# Engineering a minibinder against a cellobiose-specific IIA protein

The target is the cellobiose-specific IIA component of the Enterococcus phosphotransferase system (PTS).

Target sequence: MDSEKIQEISFELILASGDARTMIHQAFEQMRISSCQEAQELLDTANDSLVKAHRIQSKMLQEYASGTSFTCDILLIHAQDHLMTTMTLREVALEMLRIYQKMNRLEEAIQCRSADGE

Starting binder sequence: SSFLKIMKSFKETVKARKQDPLENIVPMRLLAADYVYFIRYGGDYDDDDEEDDPEELRAVYIEIMTTLAKKLAKRLKEEAKTNPALAAFLNQ

The two are predicted to dock like this:
Amino acid sequence: MDSEKIQEISFELILASGDARTMIHQAFEQMRISSCQEAQELLDTANDSLVKAHRIQSKMLQEYASGTSFTCDILLIHAQDHLMTTMTLREVALEMLRIYQKMNRLEEAIQCRSADGE
Amino acid sequence: SSFLKIMKSFKETVKARKQDPLENIVPMRLLAADYVYFIRYGGDYDDDDEEDDPEELRAVYIEIMTTLAKKLAKRLKEEAKTNPALAAFLNQ
């Protein structure tokens, strides 16, 4: 695989990871204003970008396993780090969403108790 | 084809290829990324006929990565003969 192709793939991975990271940060913003349904939708959309990027990496593995040669490239290594850290960030965001959902249920329960007017 | 078949092909390709061990870094990262993905999500890559044995997958992965890590360590020791900073780092 030539150097130009490796750079194209690397930029594709970086861009997909960046798009997903933007959506993940938007999801955190929605969580803070109790818009958990919108946050979930953003995290699902971010996953589509990450799955697409992962499949590109998996195809490179298959090409290598079939005998295609390519050289070590620092941009590709950087792109792989972007993808892997963004996937981890999304997993953390999903756990945070569950926490915000529990907090909202607790807040509702407190208000129901306070509204028990005697 | 199954992820186990891809890993076995990877093993044979690395074994047959006589390249500088530093050139194995990206292939090792590609294999690690797919292995971690498989552990997380079950390796759902359009292979609906064969279930990969998790114990065999782990054994093959460890064998490949251990073999490549040993070659890399040996290559770094050779490089350290002409690089005092690297020699100092490796002798910590």

All structures and binding effects described here are computed, not measured.

## Round 1: Threonine 13 to valine

Changing threonine 13 to valine in the starting binder seems unfavorable to predicted binding. Thr13, in the binder's first helix, rests against target Tyr64 and hydrogen-bonds to the backbone of Ala65. Valine has a similar shape but no hydroxyl, and the variant has no reliable bound model. The lost hydrogen bond may matter in this particular design.

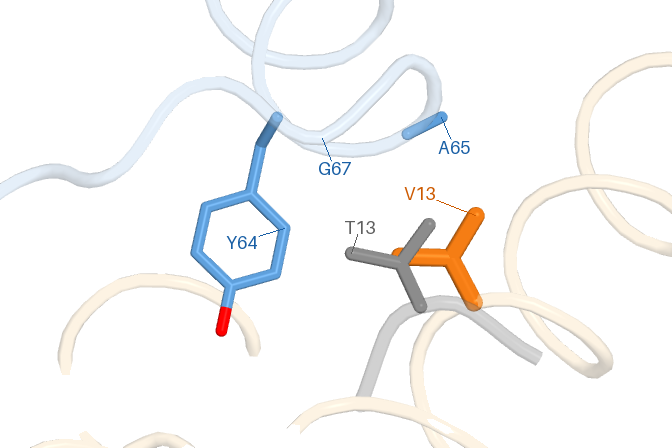
Threonine 13 (gray) to valine (orange), with target Tyr64, Ala65 and Gly67 in blue. The close-ups each come from a single predicted structure, whose polar contacts are dashed; the discussion ignores those that don't recur across predictions.

## Round 2: Valine 26 to threonine

If valine 26 is changed to threonine, binding is predicted to stay about the same. Val26, in the binder's second helix, packs against target Phe70, Cys72 and Ile77, whereas the more polar threonine only grazes the Phe70 to Asp73 loop and Leu76. The looser contact apparently costs little, but brings no gain, so valine stays.

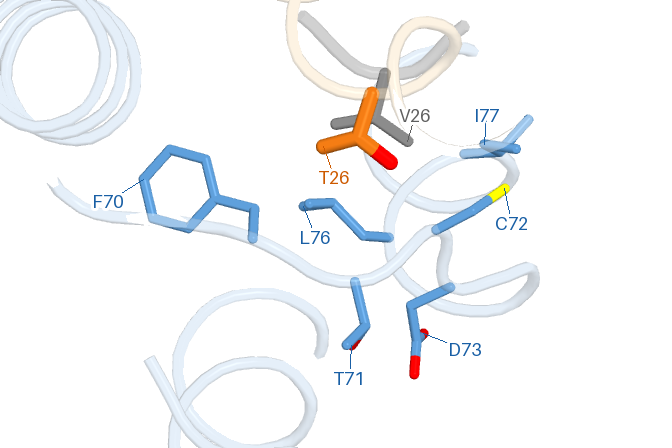
Valine 26 to threonine, beside target Phe70, Cys72, Leu76 and Ile77.

## Round 3: Aspartate 34 to phenylalanine

Following the change of aspartate 34 to phenylalanine, the modelled complex shows impaired binding. From the second helix, Asp34 hydrogen-bonds to target Ser58 and touches Leu61. The variant cannot be placed confidently on the target, plausibly because the bulky ring cannot replace that hydrogen bond.

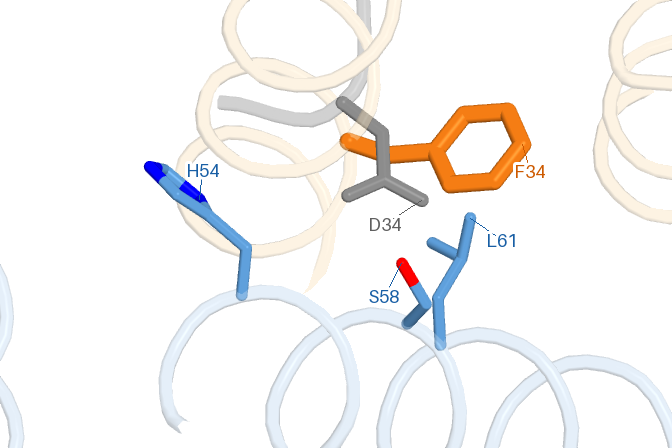
Aspartate 34 to phenylalanine, with target His54, Ser58 and Leu61.

## Round 4: Tyrosine 45 to glutamate

Changing tyrosine 45 to glutamate yields a binder expected to grip the target about as firmly as before. Tyr45 lies in a binder loop and only brushes target Ser58, while glutamate makes no lasting contact. Binder Val26 also loses its packing against target Phe70. Position 45 appears peripheral, and the substitution is not kept.

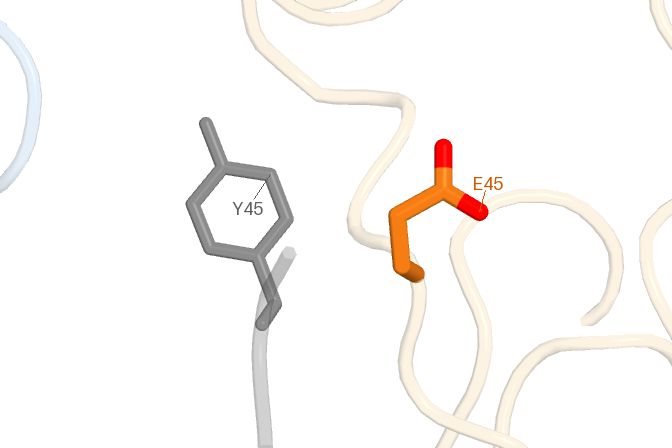
Tyrosine 45 to glutamate, with the old binder overlaid on the new pose and no target residue near enough to draw.

## Round 5: Arginine 40 to aspartate

For arginine 40 to aspartate, predicted binding is much lower. Arg40, on the second helix, lies against target Glu91 and forms a salt bridge with it. Aspartate is shorter and negatively charged, so it probably trades attraction for repulsion. No convincing bound arrangement emerges.

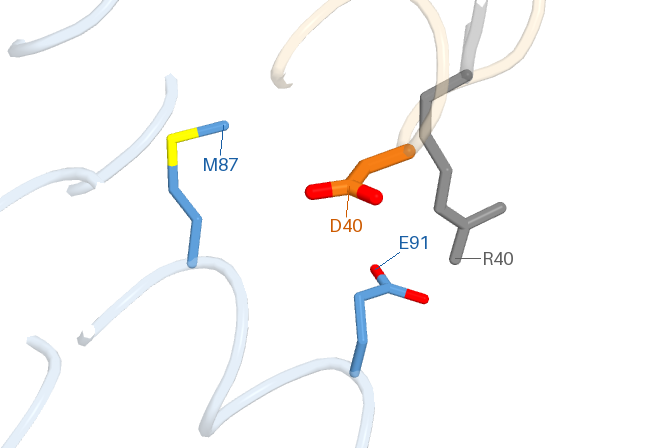
Arginine 40 to aspartate, near target Met87 and Glu91.

## Round 6: Leucine 30 to serine

The substitution of leucine 30 to serine appears to work against modelled binding. Leu30 reaches from the second helix to target Gln57, Met60, Leu61 and Phe70, a largely nonpolar patch. The variant's placement is uncertain, but a small, polar serine is unlikely to cover that surface.

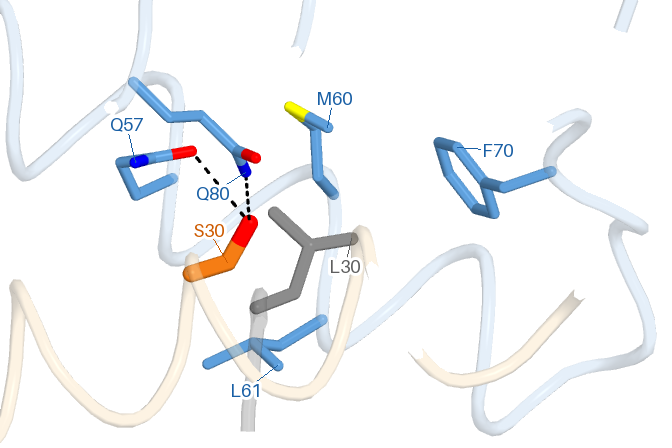
Leucine 30 to serine, among target Gln57, Met60, Leu61 and Phe70.

## Round 7: Arginine 29 to isoleucine

If arginine 29 is changed to isoleucine, binding is expected to weaken. Arg29, also on the second helix, lies along target Ile77, hydrogen-bonds to Gln80 and forms a salt bridge with Asp81. Isoleucine can supply neither polar interaction, which may explain why no dependable complex is found.

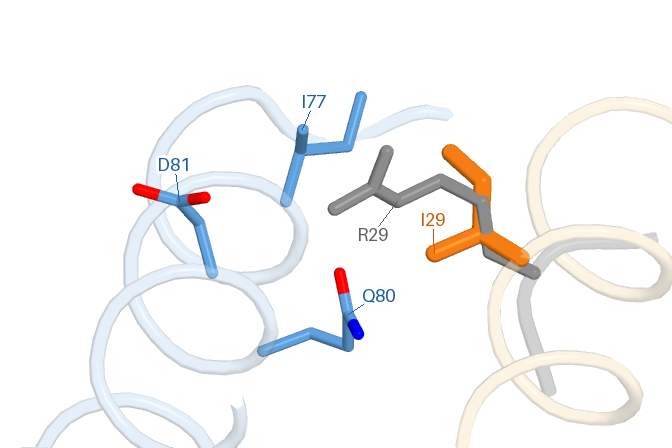
Arginine 29 to isoleucine, with target Ile77, Gln80 and Asp81.

## Round 8: Positions 23, 34 and 40

After glutamate 23 to glutamine, aspartate 34 to proline and arginine 40 to phenylalanine are introduced together, the complex shows weaker predicted binding. The original second-helix residues bond to the target's Cys72 backbone, Ser58 and Glu91, respectively. The new contacts cannot be assigned reliably. Proline may distort the helix and phenylalanine cannot form a salt bridge, but the individual effects are not separable. The starting binder remains the best design so far.

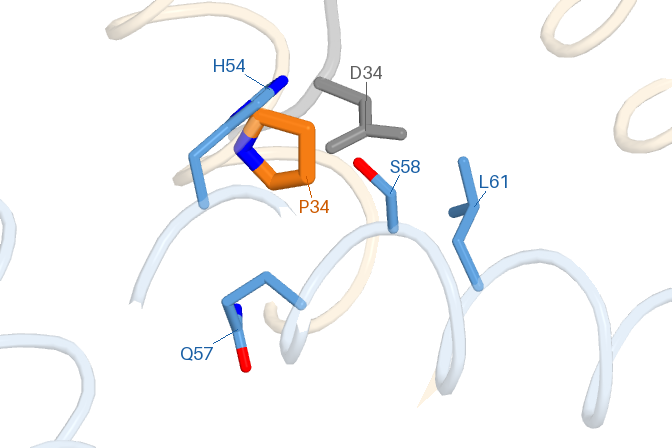
Aspartate 34 to proline, with target His54, Gln57, Ser58 and Leu61.

## Round 9: Proline 27 to leucine

Changing proline 27 to leucine gives a binder predicted to hold the target more firmly. Both residues pack against target Tyr64 and Phe70, but leucine offers these rings a flexible nonpolar side chain and may also regularize the second helix.

Elsewhere, binder Phe10 gains contact with target Ala65, binder Leu22 meets target Cys72, and binder Gln19 hydrogen-bonds to target Tyr64. Binder Ile6, Ser9 and Val14 give up some packing. The benefit may partly reflect this resettling, and the variant becomes the best design so far.

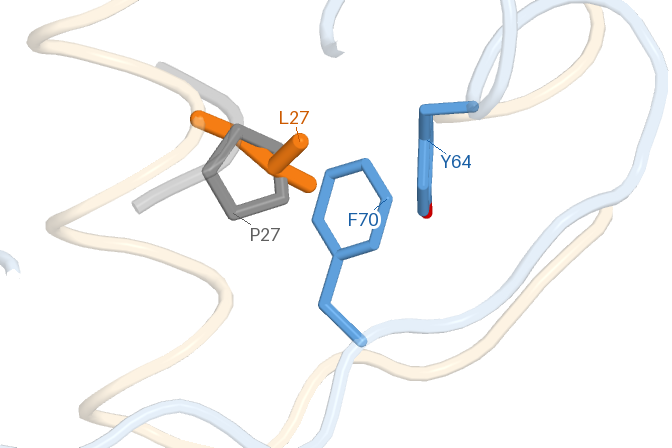
Proline 27 to leucine, beside target Tyr64 and Phe70.

## Round 10: Leucine 27 to tyrosine

For leucine 27 to tyrosine, computed binding is far below that of the best design so far. Leu27 fits against target Tyr64 and Phe70, whereas the tyrosine variant finds no well-defined position. The site may lack room for a rigid ring with a polar tip. Leucine is retained.

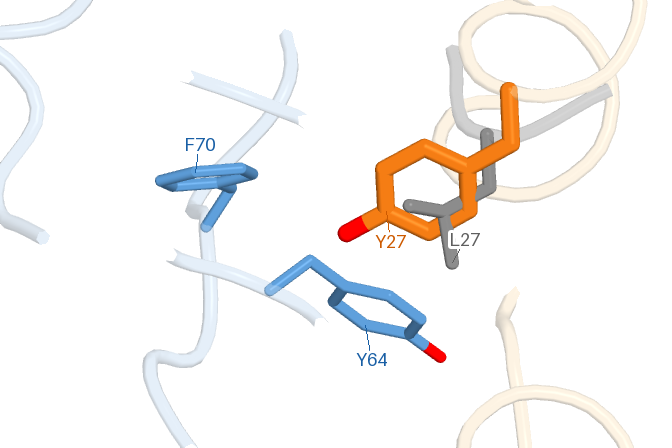
Leucine 27 to tyrosine, beside target Tyr64 and Phe70.

## Round 11: Arginine 29 to lysine

Placed in the best design so far, arginine 29 to lysine seems favorable to predicted binding. Both side chains pack against target Ile77 and Gln80 and pair with Asp81, so the contacts do not explain the gain. Taken with the isoleucine result, it suggests that this site prefers a positive charge on a long, flexible chain. Lys29 is carried forward.

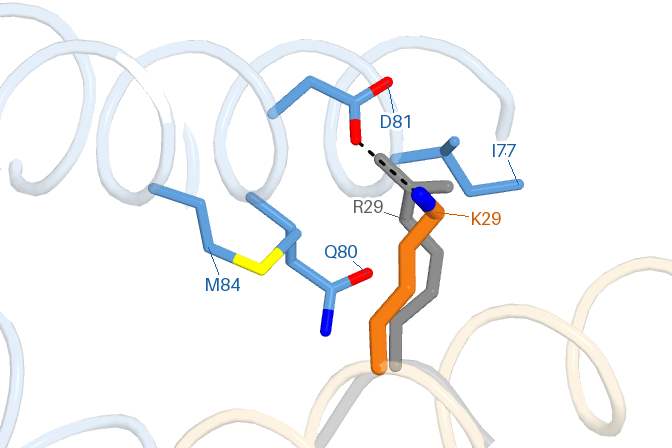
Arginine 29 to lysine, with target Ile77, Gln80, Asp81 and Met84.

## Round 12: Phenylalanine 10 to glutamate

If phenylalanine 10 is changed to glutamate, binding is predicted to weaken sharply. Phe10, in the first helix, covers target Leu61, Tyr64 and Ala65. Glutamate still reaches Leu61 and Ala65 but loses Tyr64, and hydrogen bonds to the target backbone rearrange elsewhere. The likely cost is exchanging aromatic packing for a charge against a nonpolar surface.

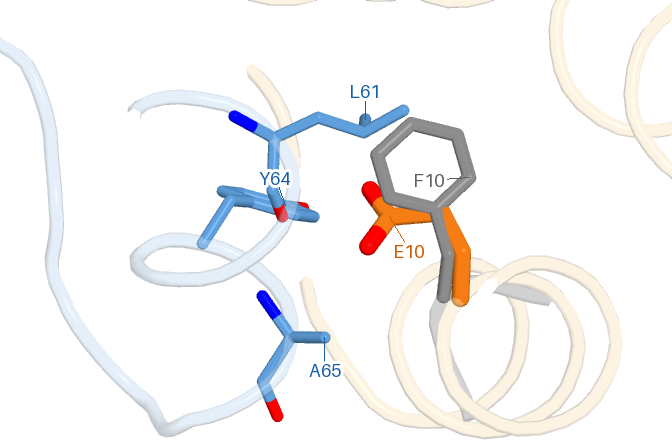
Phenylalanine 10 to glutamate, with target Leu61, Tyr64 and Ala65.

## Round 13: Positions 13, 32 and 33

Following threonine 13 to valine, alanine 32 to tryptophan and alanine 33 to leucine, the modelled complex shows improved binding. On the second helix, Ala32 has no persistent contact and Ala33 only skims target His54 and Gln57. In their place, Trp32 reaches target Met84, and Leu33 nestles against Gln57, Leu83, Met84 and Met87. Binder Val13 packs against target Tyr64 and Ala65 without threonine's hydrogen bond. Among other shifts, binder Tyr41 gains a hydrogen bond to target Arg90.

Valine alone is unfavorable in round 1, so the added hydrophobic packing is a plausible source of the gain. The surrounding design has changed, however, and no single substitution can be credited. All three enter the best design so far.

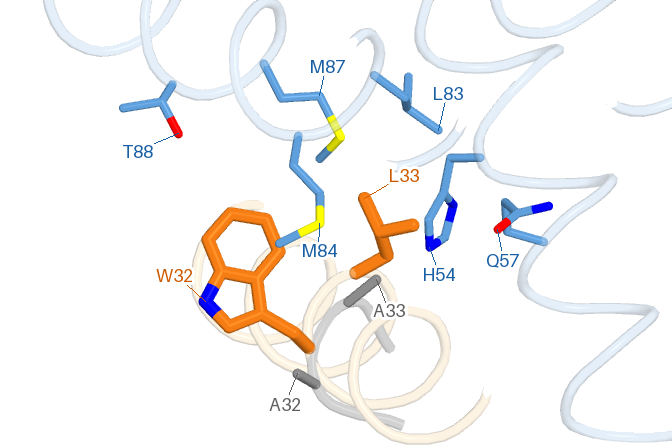
Alanine 33 to leucine and alanine 32 to tryptophan, with target Gln57, Leu83, Met84 and Met87.

## Round 14: Leucine 31 to tryptophan

Changing leucine 31 to tryptophan yields a binder expected to grip much less firmly. Either residue touches target Leu61 from the second helix, so the larger ring gains no new partner. Meanwhile, binder Arg17 shifts from target Gly67 to Tyr64 and Ser69, and binder Leu22 loses target Ile77. The extra bulk may disturb how the binder sits.

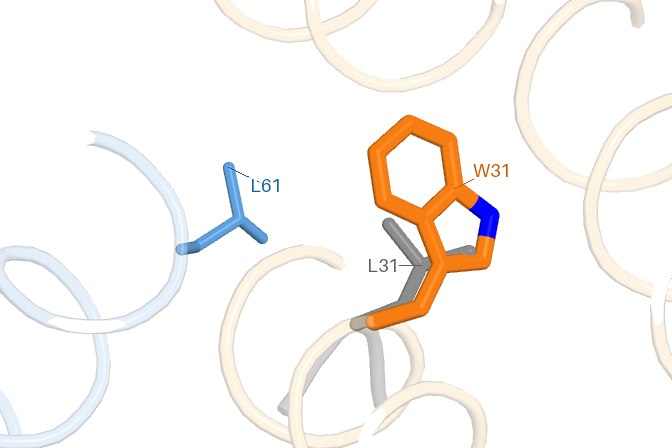
Leucine 31 to tryptophan, next to target Leu61.

## Round 15: Arginine 17 to tyrosine

For arginine 17 to tyrosine, predicted binding is lower. Arg17 extends from a binder loop to hydrogen-bond with the backbone of target Gly67 and Thr68. Tyrosine makes no sustained contact. Binder Glu23 picks up target Tyr64, while binder Leu31 loses target Leu61. Arginine's reach and hydrogen-bond donors probably suit this target loop better.

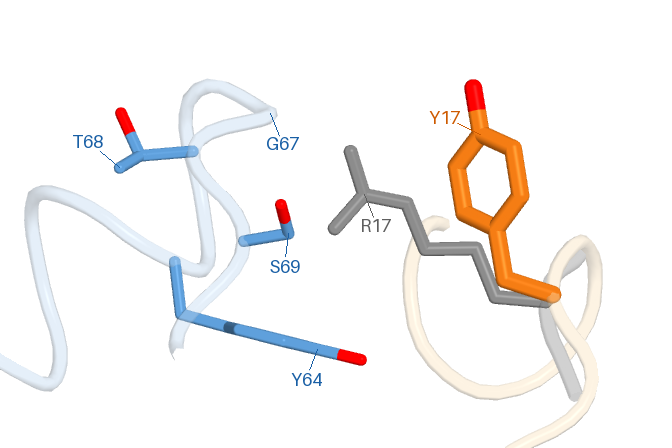
Arginine 17 to tyrosine, with target Tyr64, Gly67, Thr68 and Ser69.

## Round 16: Lysine 29 to proline

Lysine 29 to proline appears highly unfavorable to computed binding. Binder Lys29 now runs along target Ile77, Gln80 and Met84 and pairs with Asp81, whereas proline keeps only Gln80. Binder Val13 and Leu22 also lose some packing. Strain from placing proline within a helix probably compounds the loss of the salt bridge.

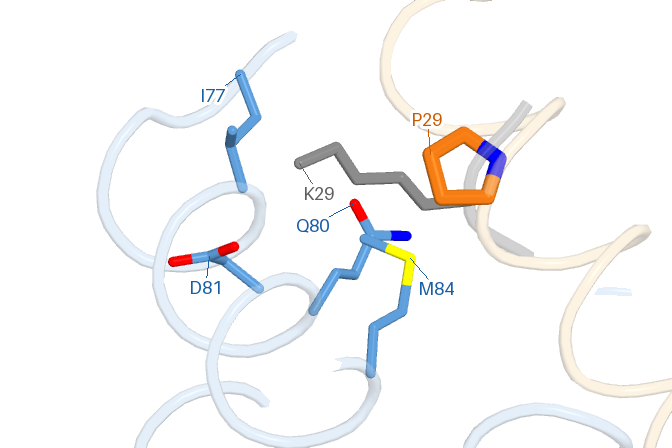
Lysine 29 to proline, with target Ile77, Gln80, Asp81 and Met84.

## Round 17: Positions 27, 32 and 36

If leucine 27 to aspartate, tryptophan 32 to phenylalanine and valine 36 to serine are introduced together, binding is expected to weaken greatly. On the second helix, Leu27 contacts target Tyr64, Trp32 contacts target Met84, and Val36 has no regular partner. The variant gives no trustworthy bound structure. A charge at the nonpolar position 27 is a reasonable suspect, though the other substitutions may contribute.

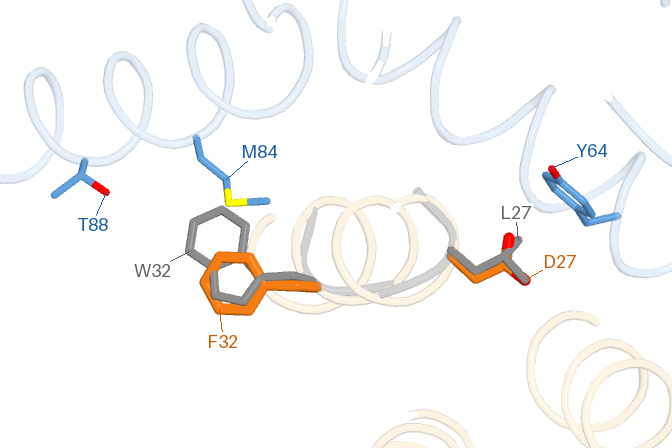
Tryptophan 32 to phenylalanine and leucine 27 to aspartate, with target Tyr64, Met84 and Thr88.

## Round 18: Positions 31, 37 and 40

Following leucine 31 to threonine, tyrosine 37 to arginine and arginine 40 to isoleucine, the complex shows severely impaired predicted binding. All three lie on the second helix. Arg37 keeps tyrosine's contact with target His54, adds Val51 and hydrogen-bonds to Asn47. However, binder Thr31 no longer reaches target Leu61, and binder Ile40 forfeits the salt bridge with target Glu91. The losses seem to outweigh the gains, consistent with round 5, though their shares are unknown. The substitutions are discarded.

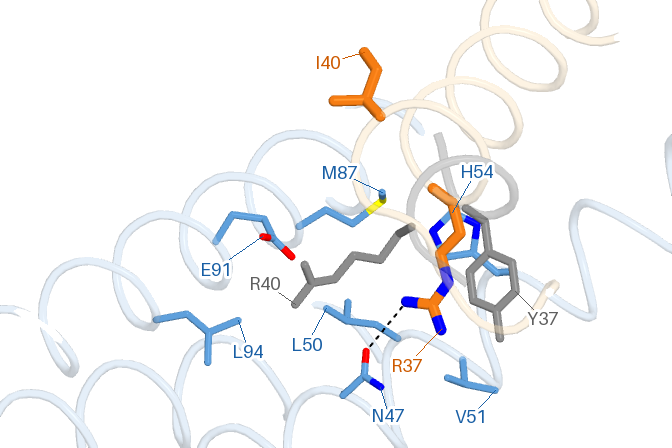
Tyrosine 37 to arginine and arginine 40 to isoleucine, with target Asn47, Val51, His54 and Glu91.

## The final design and what the target wants

The best design overall comes from round 13. It carries Val13, Leu27, Lys29, Trp32 and Leu33, and is predicted to bind far better than the starting binder, with a confidently modelled interface.

Final sequence: SSFLKIMKSFKEVVKARKQDPLENIVLMKLLWLDYVYFIRYGGDYDDDDEEDDPEELRAVYIEIMTTLAKKLAKRLKEEAKTNPALAAFLNQ

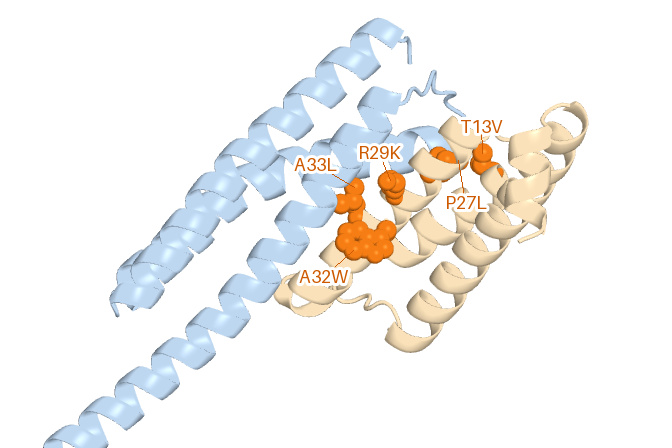
The final complex, with the target in pale blue, the binder in pale orange and side chains that differ from the start as orange spheres.

The predictions favor a broad nonpolar face. On the binder, an aromatic residue at position 10 and leucines at 27, 30 and 31 cover the target surface around Met60, Leu61 and Tyr64. Binder Trp32 and Leu33, favored as a set with Val13, extend that face toward target Leu83, Met84 and Met87.

They also favor specific polar partners: a positive charge at binder position 29, preferably lysine, for target Asp81; arginine at 40 for target Glu91; aspartate at 34 for target His54 and Ser58; and arginine at 17 for the target backbone at Gly67 and Thr68. Binder positions 26 and 45 each tolerate the one substitution tried.

The models disfavor small polar or charged residues at binder positions 30 and 10, respectively, large rings at 27, 31 or 34, proline in the middle of the second helix, and the loss of either salt bridge.